User: How does a small protein grip a surface that mixes greasy patches with charged side chains that favor water? My target is the bacterial XisI protein, and my binder is a 94-residue minibinder.

Target: MNELEKYRSAIKVILTEYYEIANIQVTENREVEASDRLAFDETRDQYLWFRFGWEGKKQIKYIIMYLCIKNGKIWVETDATNFCVVDDLLSAGIPQSDIVLGFHHPSKRELTEFAIA

Starting binder: MKFTEKQKKAVKLVLKKVGREKFKEENGKPPYSQDNYKDSISSPKEVKKIDKWVEEMLDILEEKFGEEVIKALEKSLDALPKLLKKLAKEIKKQ

Here is the predicted structure of the unmutated complex.
């Protein structure tokens, strides 16, 4: 498996595991029509875990995690969790030099050991 | 008691969270925050230590606390992190 395919696999595994745990307990509640969803576009290397639907009269629509691959590097665009998906990527053997903290303004990326771009 | 593969994956993921928090506290790092992300991200060396701790803890939990862990997992998403923090302290005292 080449390095790009390893990165795609790691991202899909990580996001799928979070998604599965978030959906361990699904109770029948007529006021809760929101659900967690995965959307993987491997052609454009866009990987999302998001929640969409309704909780009562309130519409729910937000991205929980958004990762993408650009020029052989994994961009962490959004991580709205307390789990720190970057640590999951490091655990999967992905080096800091191939991870971009996309949620940082470009000027802040120079202050870390992660890739600038 | 033996965890199913789904149970094992869920317990492992929560153990990683607990372990990251534990090792951050031990190394004087702040809790995870996107505003202070540089200081809250684990180093590669810390990640290896956390992964080793997770595997060791998983074995102990399965062997000695399996029923209690599964009960917490089935109760709520918040019950398991609280329980695992408690058990980790108890195991360290041994």
């Amino acid at each position: 498996m080449n390095e790009l395919e390893k990165y795609r696999s790691a991202i899909k595994v990580i996001l799928t595991e979070y998604y599965e745990i978030a959906n361990i307990q699904v109770t029948e509640n007529r006021e809760v029509e929101a659900s967690d969803r995965l959307a993987f576009d491997e052609t454009r290397d866009q990987y999302l875990w998001f929640r969409f639907g309704w909780e009562g009269k309130k519409q729910i629509k937000y991205i929980i995690m958004y990762l993408c691959i650009k020029n052989g590097k994994i961009w962490v665009e959004t991580d709205a969790t307390n789990f720190c998906v970057v640590d999951d990527l490091l655990s999967a053997g992905i080096p800091q030099s191939d991870i971009v903290l996309g949620f940082h303004h470009p000027s802040k990326r120079e202050l870390t050991e992660f890739a600038i771009a | 008691m033996k965890f199913t593969e789904k149970q094992k994956k869920a317990v492992k993921l929560v153990l990683k969270k607990v372990g990251r928090e534990k090792f951050k506290e031990e190394n004087g790092k702040p809790p995870y925050s996107q505003d202070n992300y540089k200081d809250s991200i684990s180093s590669p060396k810390e990640v290896k230590k956390i992964d080793k701790w997770v595997e060791e803890m998983l074995d102990i939990l399965e062997e000695k606390f399996g029923e209690e862990v599964i009960k917490a997992l089935e109760k709520s998403l918040d019950a398991l992190p609280k329980l695992l923090k408690k058990l980790a302290k108890e195991i360290k005292k041994q």

Reply: It has to cover nonpolar surface while offering partners to the polar groups it buries. Every structure and outcome here comes from prediction, and none has been measured.

User: Binder loop residue Q34 hydrogen-bonds to the backbone of target D79 and touches target F103. What does Q34V do?

Reply: The variant ranks about the same, so the start remains the working design. Valine finds no lasting partner, which suggests those glutamine contacts are dispensable here.

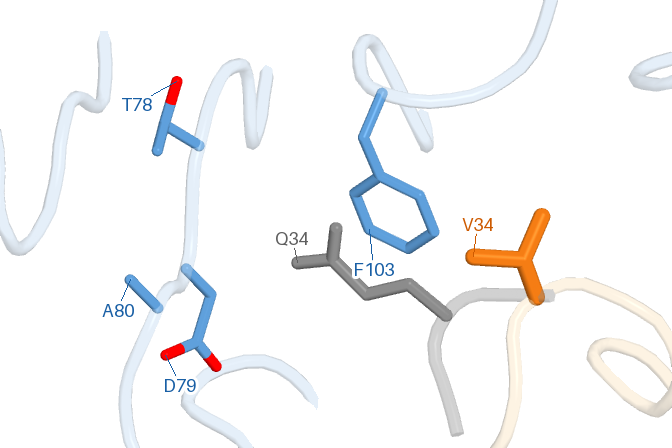
Q34V near target T78, D79, A80 and F103, with the old side chain gray, the new one orange and target residues blue. In every panel, a dashed line is a polar contact in that particular model; the text goes by what most predictions agree on, which may be fewer bonds.

User: And L77M, where the binder's third helix rests against target I21?

Reply: The ranking holds level, and leucine stays. Methionine meets target Q25 instead, apparently an even trade.

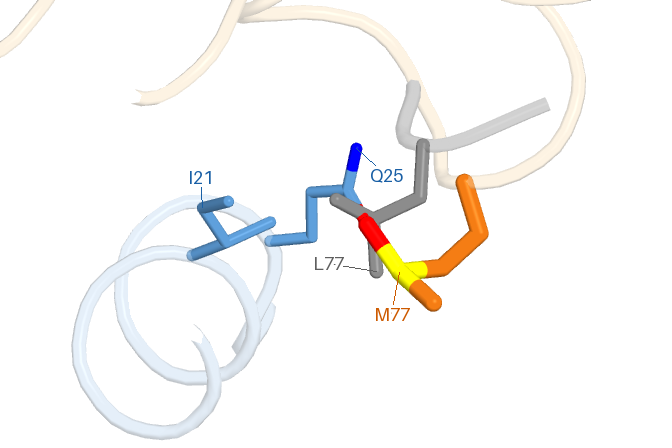
L77M beside target I21 and Q25.

User: In the binder's first helix, R20 forms salt bridges with target D87 and D88 and hydrogen-bonds to the backbone of target F83. What about R20I?

Reply: It ranks worse, and the binder cannot be placed reliably. Isoleucine offers neither the charge nor the hydrogen bond, which probably explains the decline.

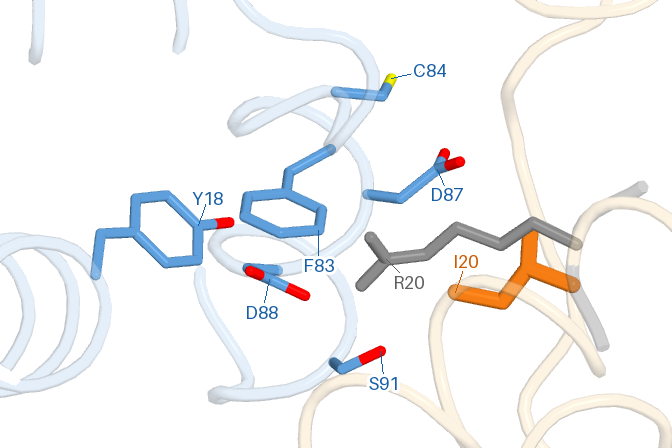
R20I among target Y18, F83, C84, D87, D88 and S91.

User: Binder K16 only grazes target D88. How does K16N fare?

Reply: This replacement ranks worse, with no dependable binding arrangement. Even a loosely held positive charge may help beside an acidic patch.

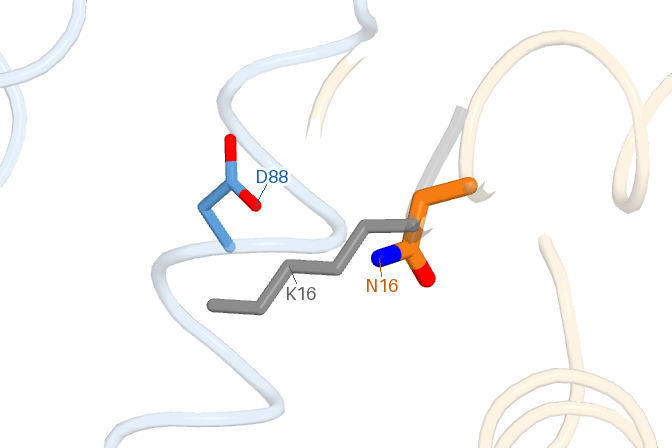
K16N near target D88.

User: Binder K17 lies against target F83. What happens with K17I?

Reply: It ranks far better and becomes the working design. Isoleucine covers target N82 and F83, while binder L13 reaches F83, binder K16 pairs with target D88, and binder R20 meets target C84. A branched hydrocarbon plausibly suits the aromatic ring and seats the whole helix more closely.

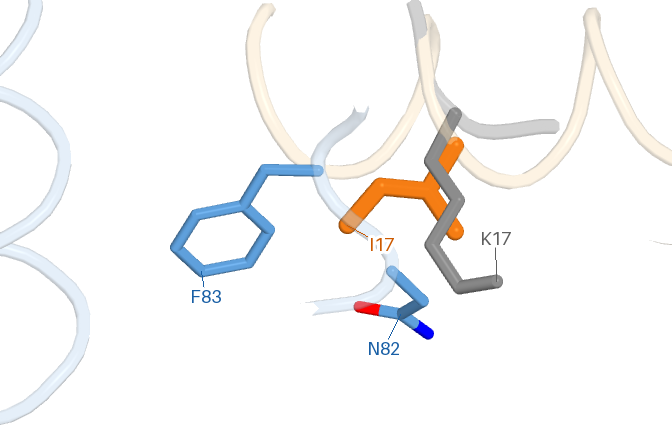
K17I beside target N82 and F83.

User: Binder L13 now touches target Y18, I21 and F83. What about L13N?

Reply: The variant ranks worse. Asparagine keeps target I21 and hydrogen-bonds to target E17, but that seems poor compensation for leaving both aromatic rings.

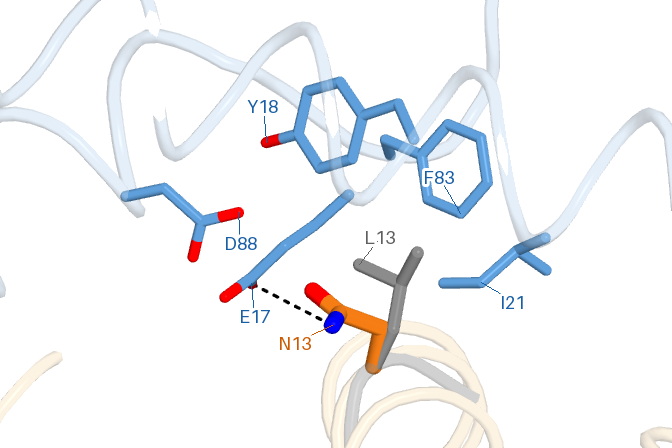
L13N among target E17, Y18, I21, F83 and D88.

User: P44, in the binder's second helix, sits against target Q96. How does P44Y do?

Reply: It ranks far worse, and the binder's placement becomes uncertain. Tyrosine may be too bulky, or proline may help shape the start of this helix.

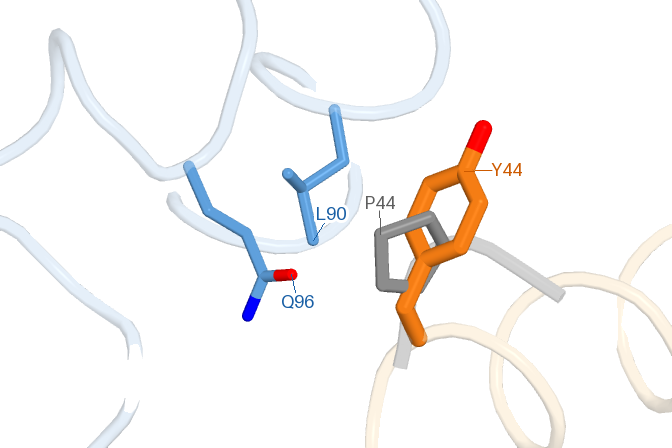
P44Y near target L90 and Q96.

User: Further along, binder V47 contacts target D87, L90 and S91. And V47H?

Reply: That ranks far worse. Histidine still touches D87 and L90 and hydrogen-bonds to S91, but binder D51 loses its own bond to S91, and binder P44 and R20 lose packing. The larger ring probably disturbs a close fit.

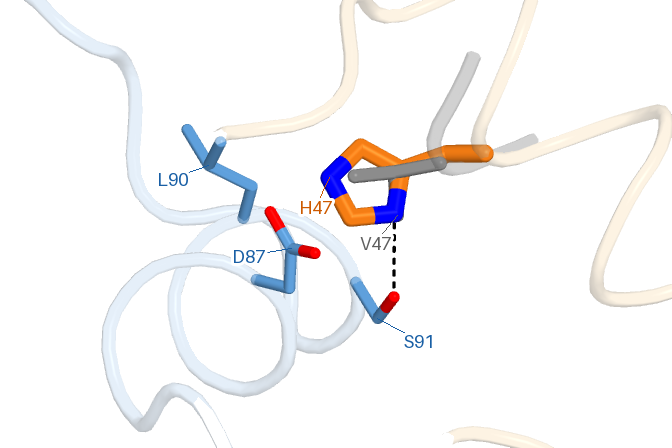
V47H against target D87, L90 and S91.

User: Binder loop residue S42 hydrogen-bonds to target D87 through both backbone and side chain. What does S42V do?

Reply: Valine ranks far worse. It merely brushes target D87 and L90, with both bonds gone. The carboxylate likely needs a small hydrogen-bond donor here.

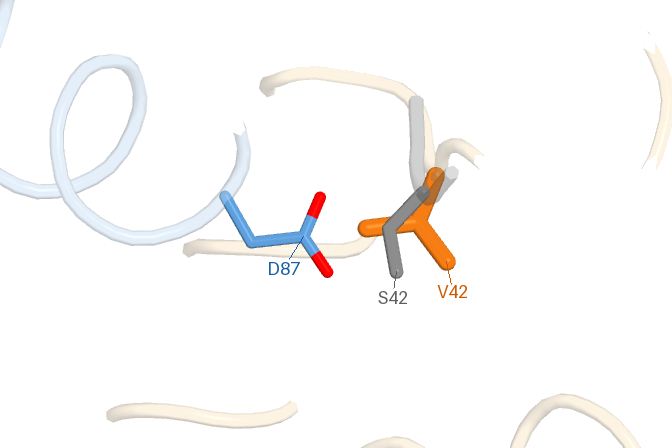
S42V beside target D87.

User: P81, in the binder's third helix, has no consistent target contact. What about P81E?

Reply: This variant ranks far better, so the working design now carries K17I and P81E. Glutamate only skims target N82, and binder K9 gains contact with target E17. Those contacts hardly explain the gain; removing a proline may let the helix form more regularly.

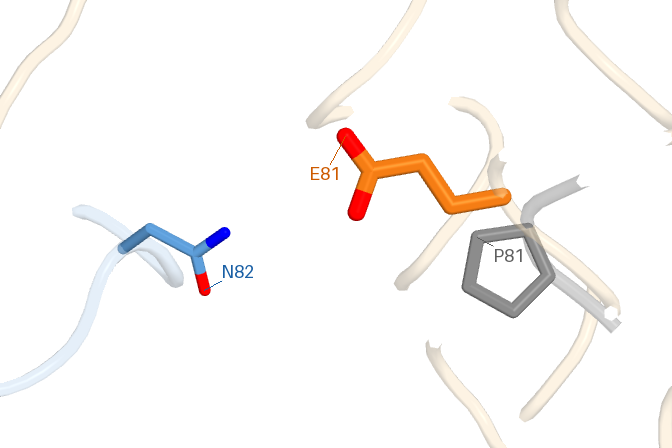
P81E near target N82.

User: With binder P44 still against target Q96, how does P44Y fare on this background?

Reply: It ranks worse. Tyrosine lies on target L90 instead, which apparently cannot make up for losing proline.

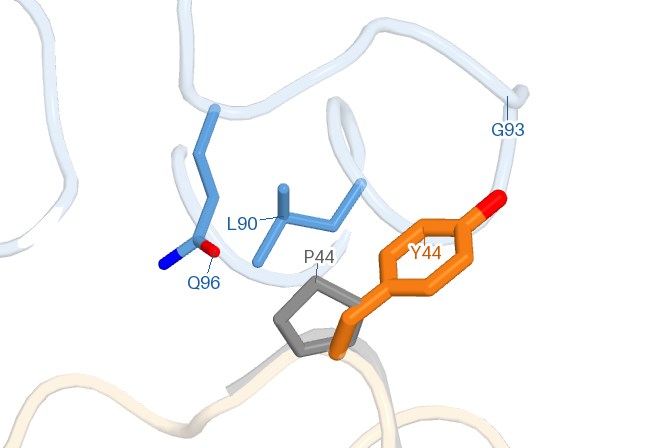
P44Y among target L90, G93 and Q96.

User: In the binder's first helix, A10 touches target I21. What follows from A10F?

Reply: A worse ranking. Phenylalanine spreads over target E20, I21 and I24, but binder L13 shifts from target F83 to target E17, and binder K9 leaves E17. The extra bulk may displace the helix.

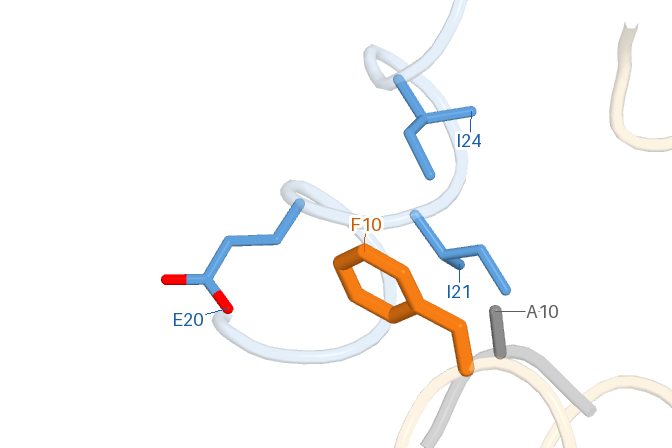
A10F against target E20, I21 and I24.

User: Back at the binder proline facing target Q96, what about P44T?

Reply: The ranking is essentially unchanged, and proline stays. Threonine has only faint contact with target L90 and Q96, so firm packing on Q96 seems unnecessary.

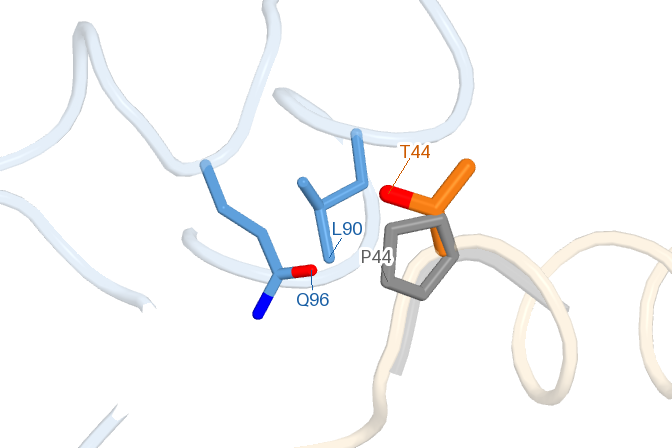
P44T near target L90 and Q96.

User: Binder loop residue K38 lightly brushes target F103 and H104. How does K38E do?

Reply: It ranks better and joins the working design. Glutamate hydrogen-bonds to target H104 and forms a salt bridge with target K108, while binder Y37 gains a bond to target D79. Reversing the charge likely turns repulsion from K108 into attraction.

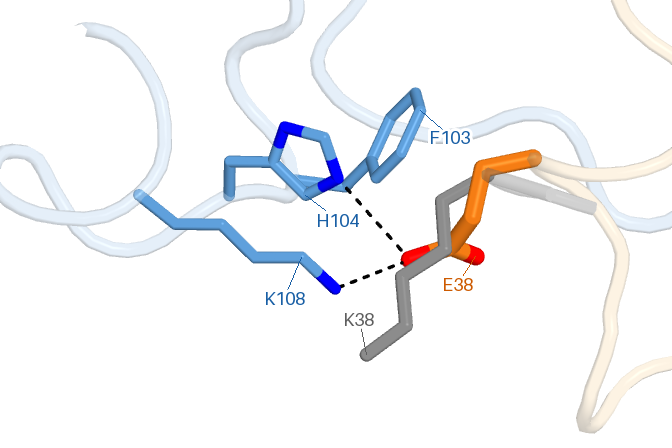
K38E beside target F103, H104 and K108.

User: And P44N, again replacing the binder's contact with target Q96?

Reply: Asparagine ranks worse. It grazes target L90 and Q96 much as threonine does, so local contacts don't explain the difference. Elsewhere, binder Q34 loses a bond to the backbone of target A80.

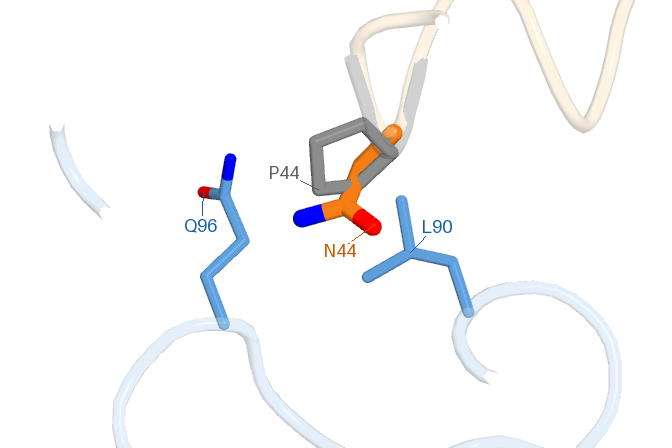
P44N near target L90 and Q96.

User: Binder S42 still makes its hydrogen bonds to target D87. What does S42V do now?

Reply: Once more it ranks far worse, with valine scarcely reaching target D87 and L90. The gains elsewhere apparently cannot replace serine's bonds.

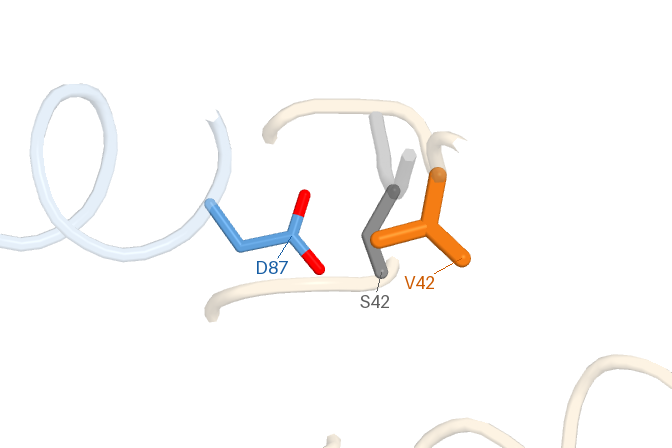
S42V next to target D87.

User: Binder Y37 hydrogen-bonds to target D79 and lies against target D79, C84 and F103. What about Y37F?

Reply: Removing the hydroxyl gives a worse ranking. The ring now touches target H104, and binder Y32 and Q34 lose their bonds to the backbone of target T81 and A80, though Q34 gains one to D79. The hydroxyl probably helps position this loop.

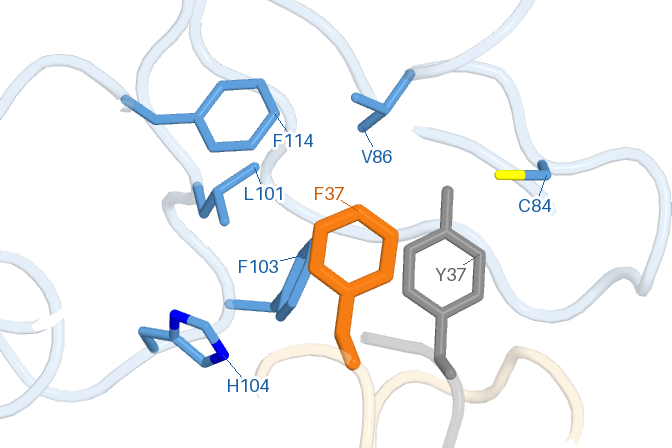
Y37F, with the old binder laid onto the new pose, among target C84, V86, L101, F103, H104 and F114.

User: Binder I17 covers target N82 and F83. How does I17A fare?

Reply: It ranks worse. Alanine leaves F83 and hardly reaches N82, suggesting that this position needs size as well as nonpolar character.

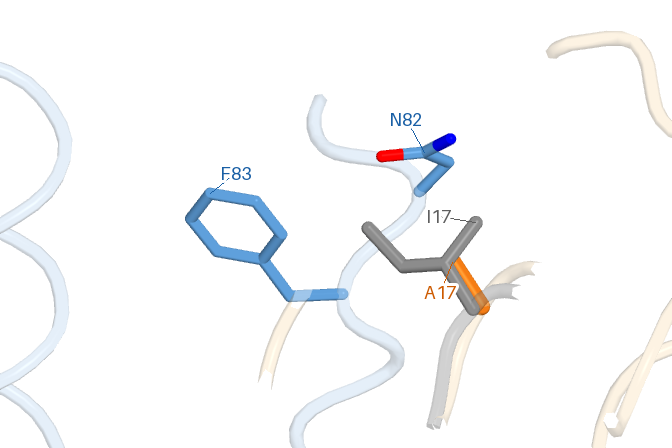
I17A beside target N82 and F83.

User: And I17K, restoring the binder's lysine where isoleucine meets target N82 and F83?

Reply: The reversal ranks far worse. Lysine touches both residues too, so the difference probably lies in side-chain shape or the cost of partly burying a charge.

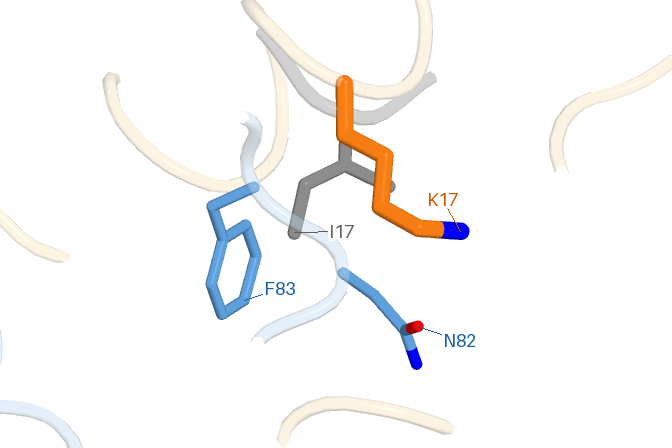
I17K against target N82 and F83.

User: Which design ranks best overall?

Reply: The one carrying K17I, K38E and P81E. It ranks far better than the start, and its interface is predicted with confidence.

Its sequence: MKFTEKQKKAVKLVLKIVGREKFKEENGKPPYSQDNYEDSISSPKEVKKIDKWVEEMLDILEEKFGEEVIKALEKSLDALEKLLKKLAKEIKKQ

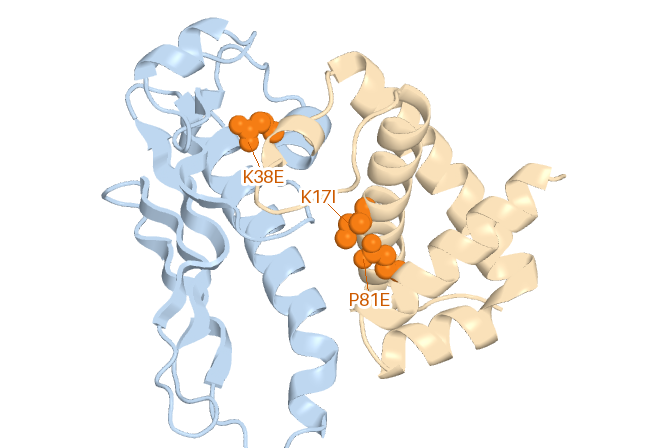
The whole final complex, with the target pale blue, the binder pale orange and side chains that differ from the start as orange spheres.

User: What does this target want from a binder?

Reply: The predictions favor a first helix with well-sized nonpolar side chains: binder I17 over target F83, binder L13 against target Y18, I21 and F83, and a small residue at binder position 10. Beside these, they favor positive binder K16 and R20 facing target D88 and D87.

In the binder's loop they favor specific polar partners: S42 for target D87, the Y37 hydroxyl for target D79, and E38 for target H104 and K108. The binder's later helices do best with compact V47, proline or threonine at 44, and glutamate over proline at 81. Binder positions 34 and 77 tolerate the replacements tried.

The predictions disfavor bulky rings at binder positions 10, 44 and 47, asparagine at 13 or 44, lysine or alanine at 17, and any loss of the charges and hydroxyls that meet the target's aspartates.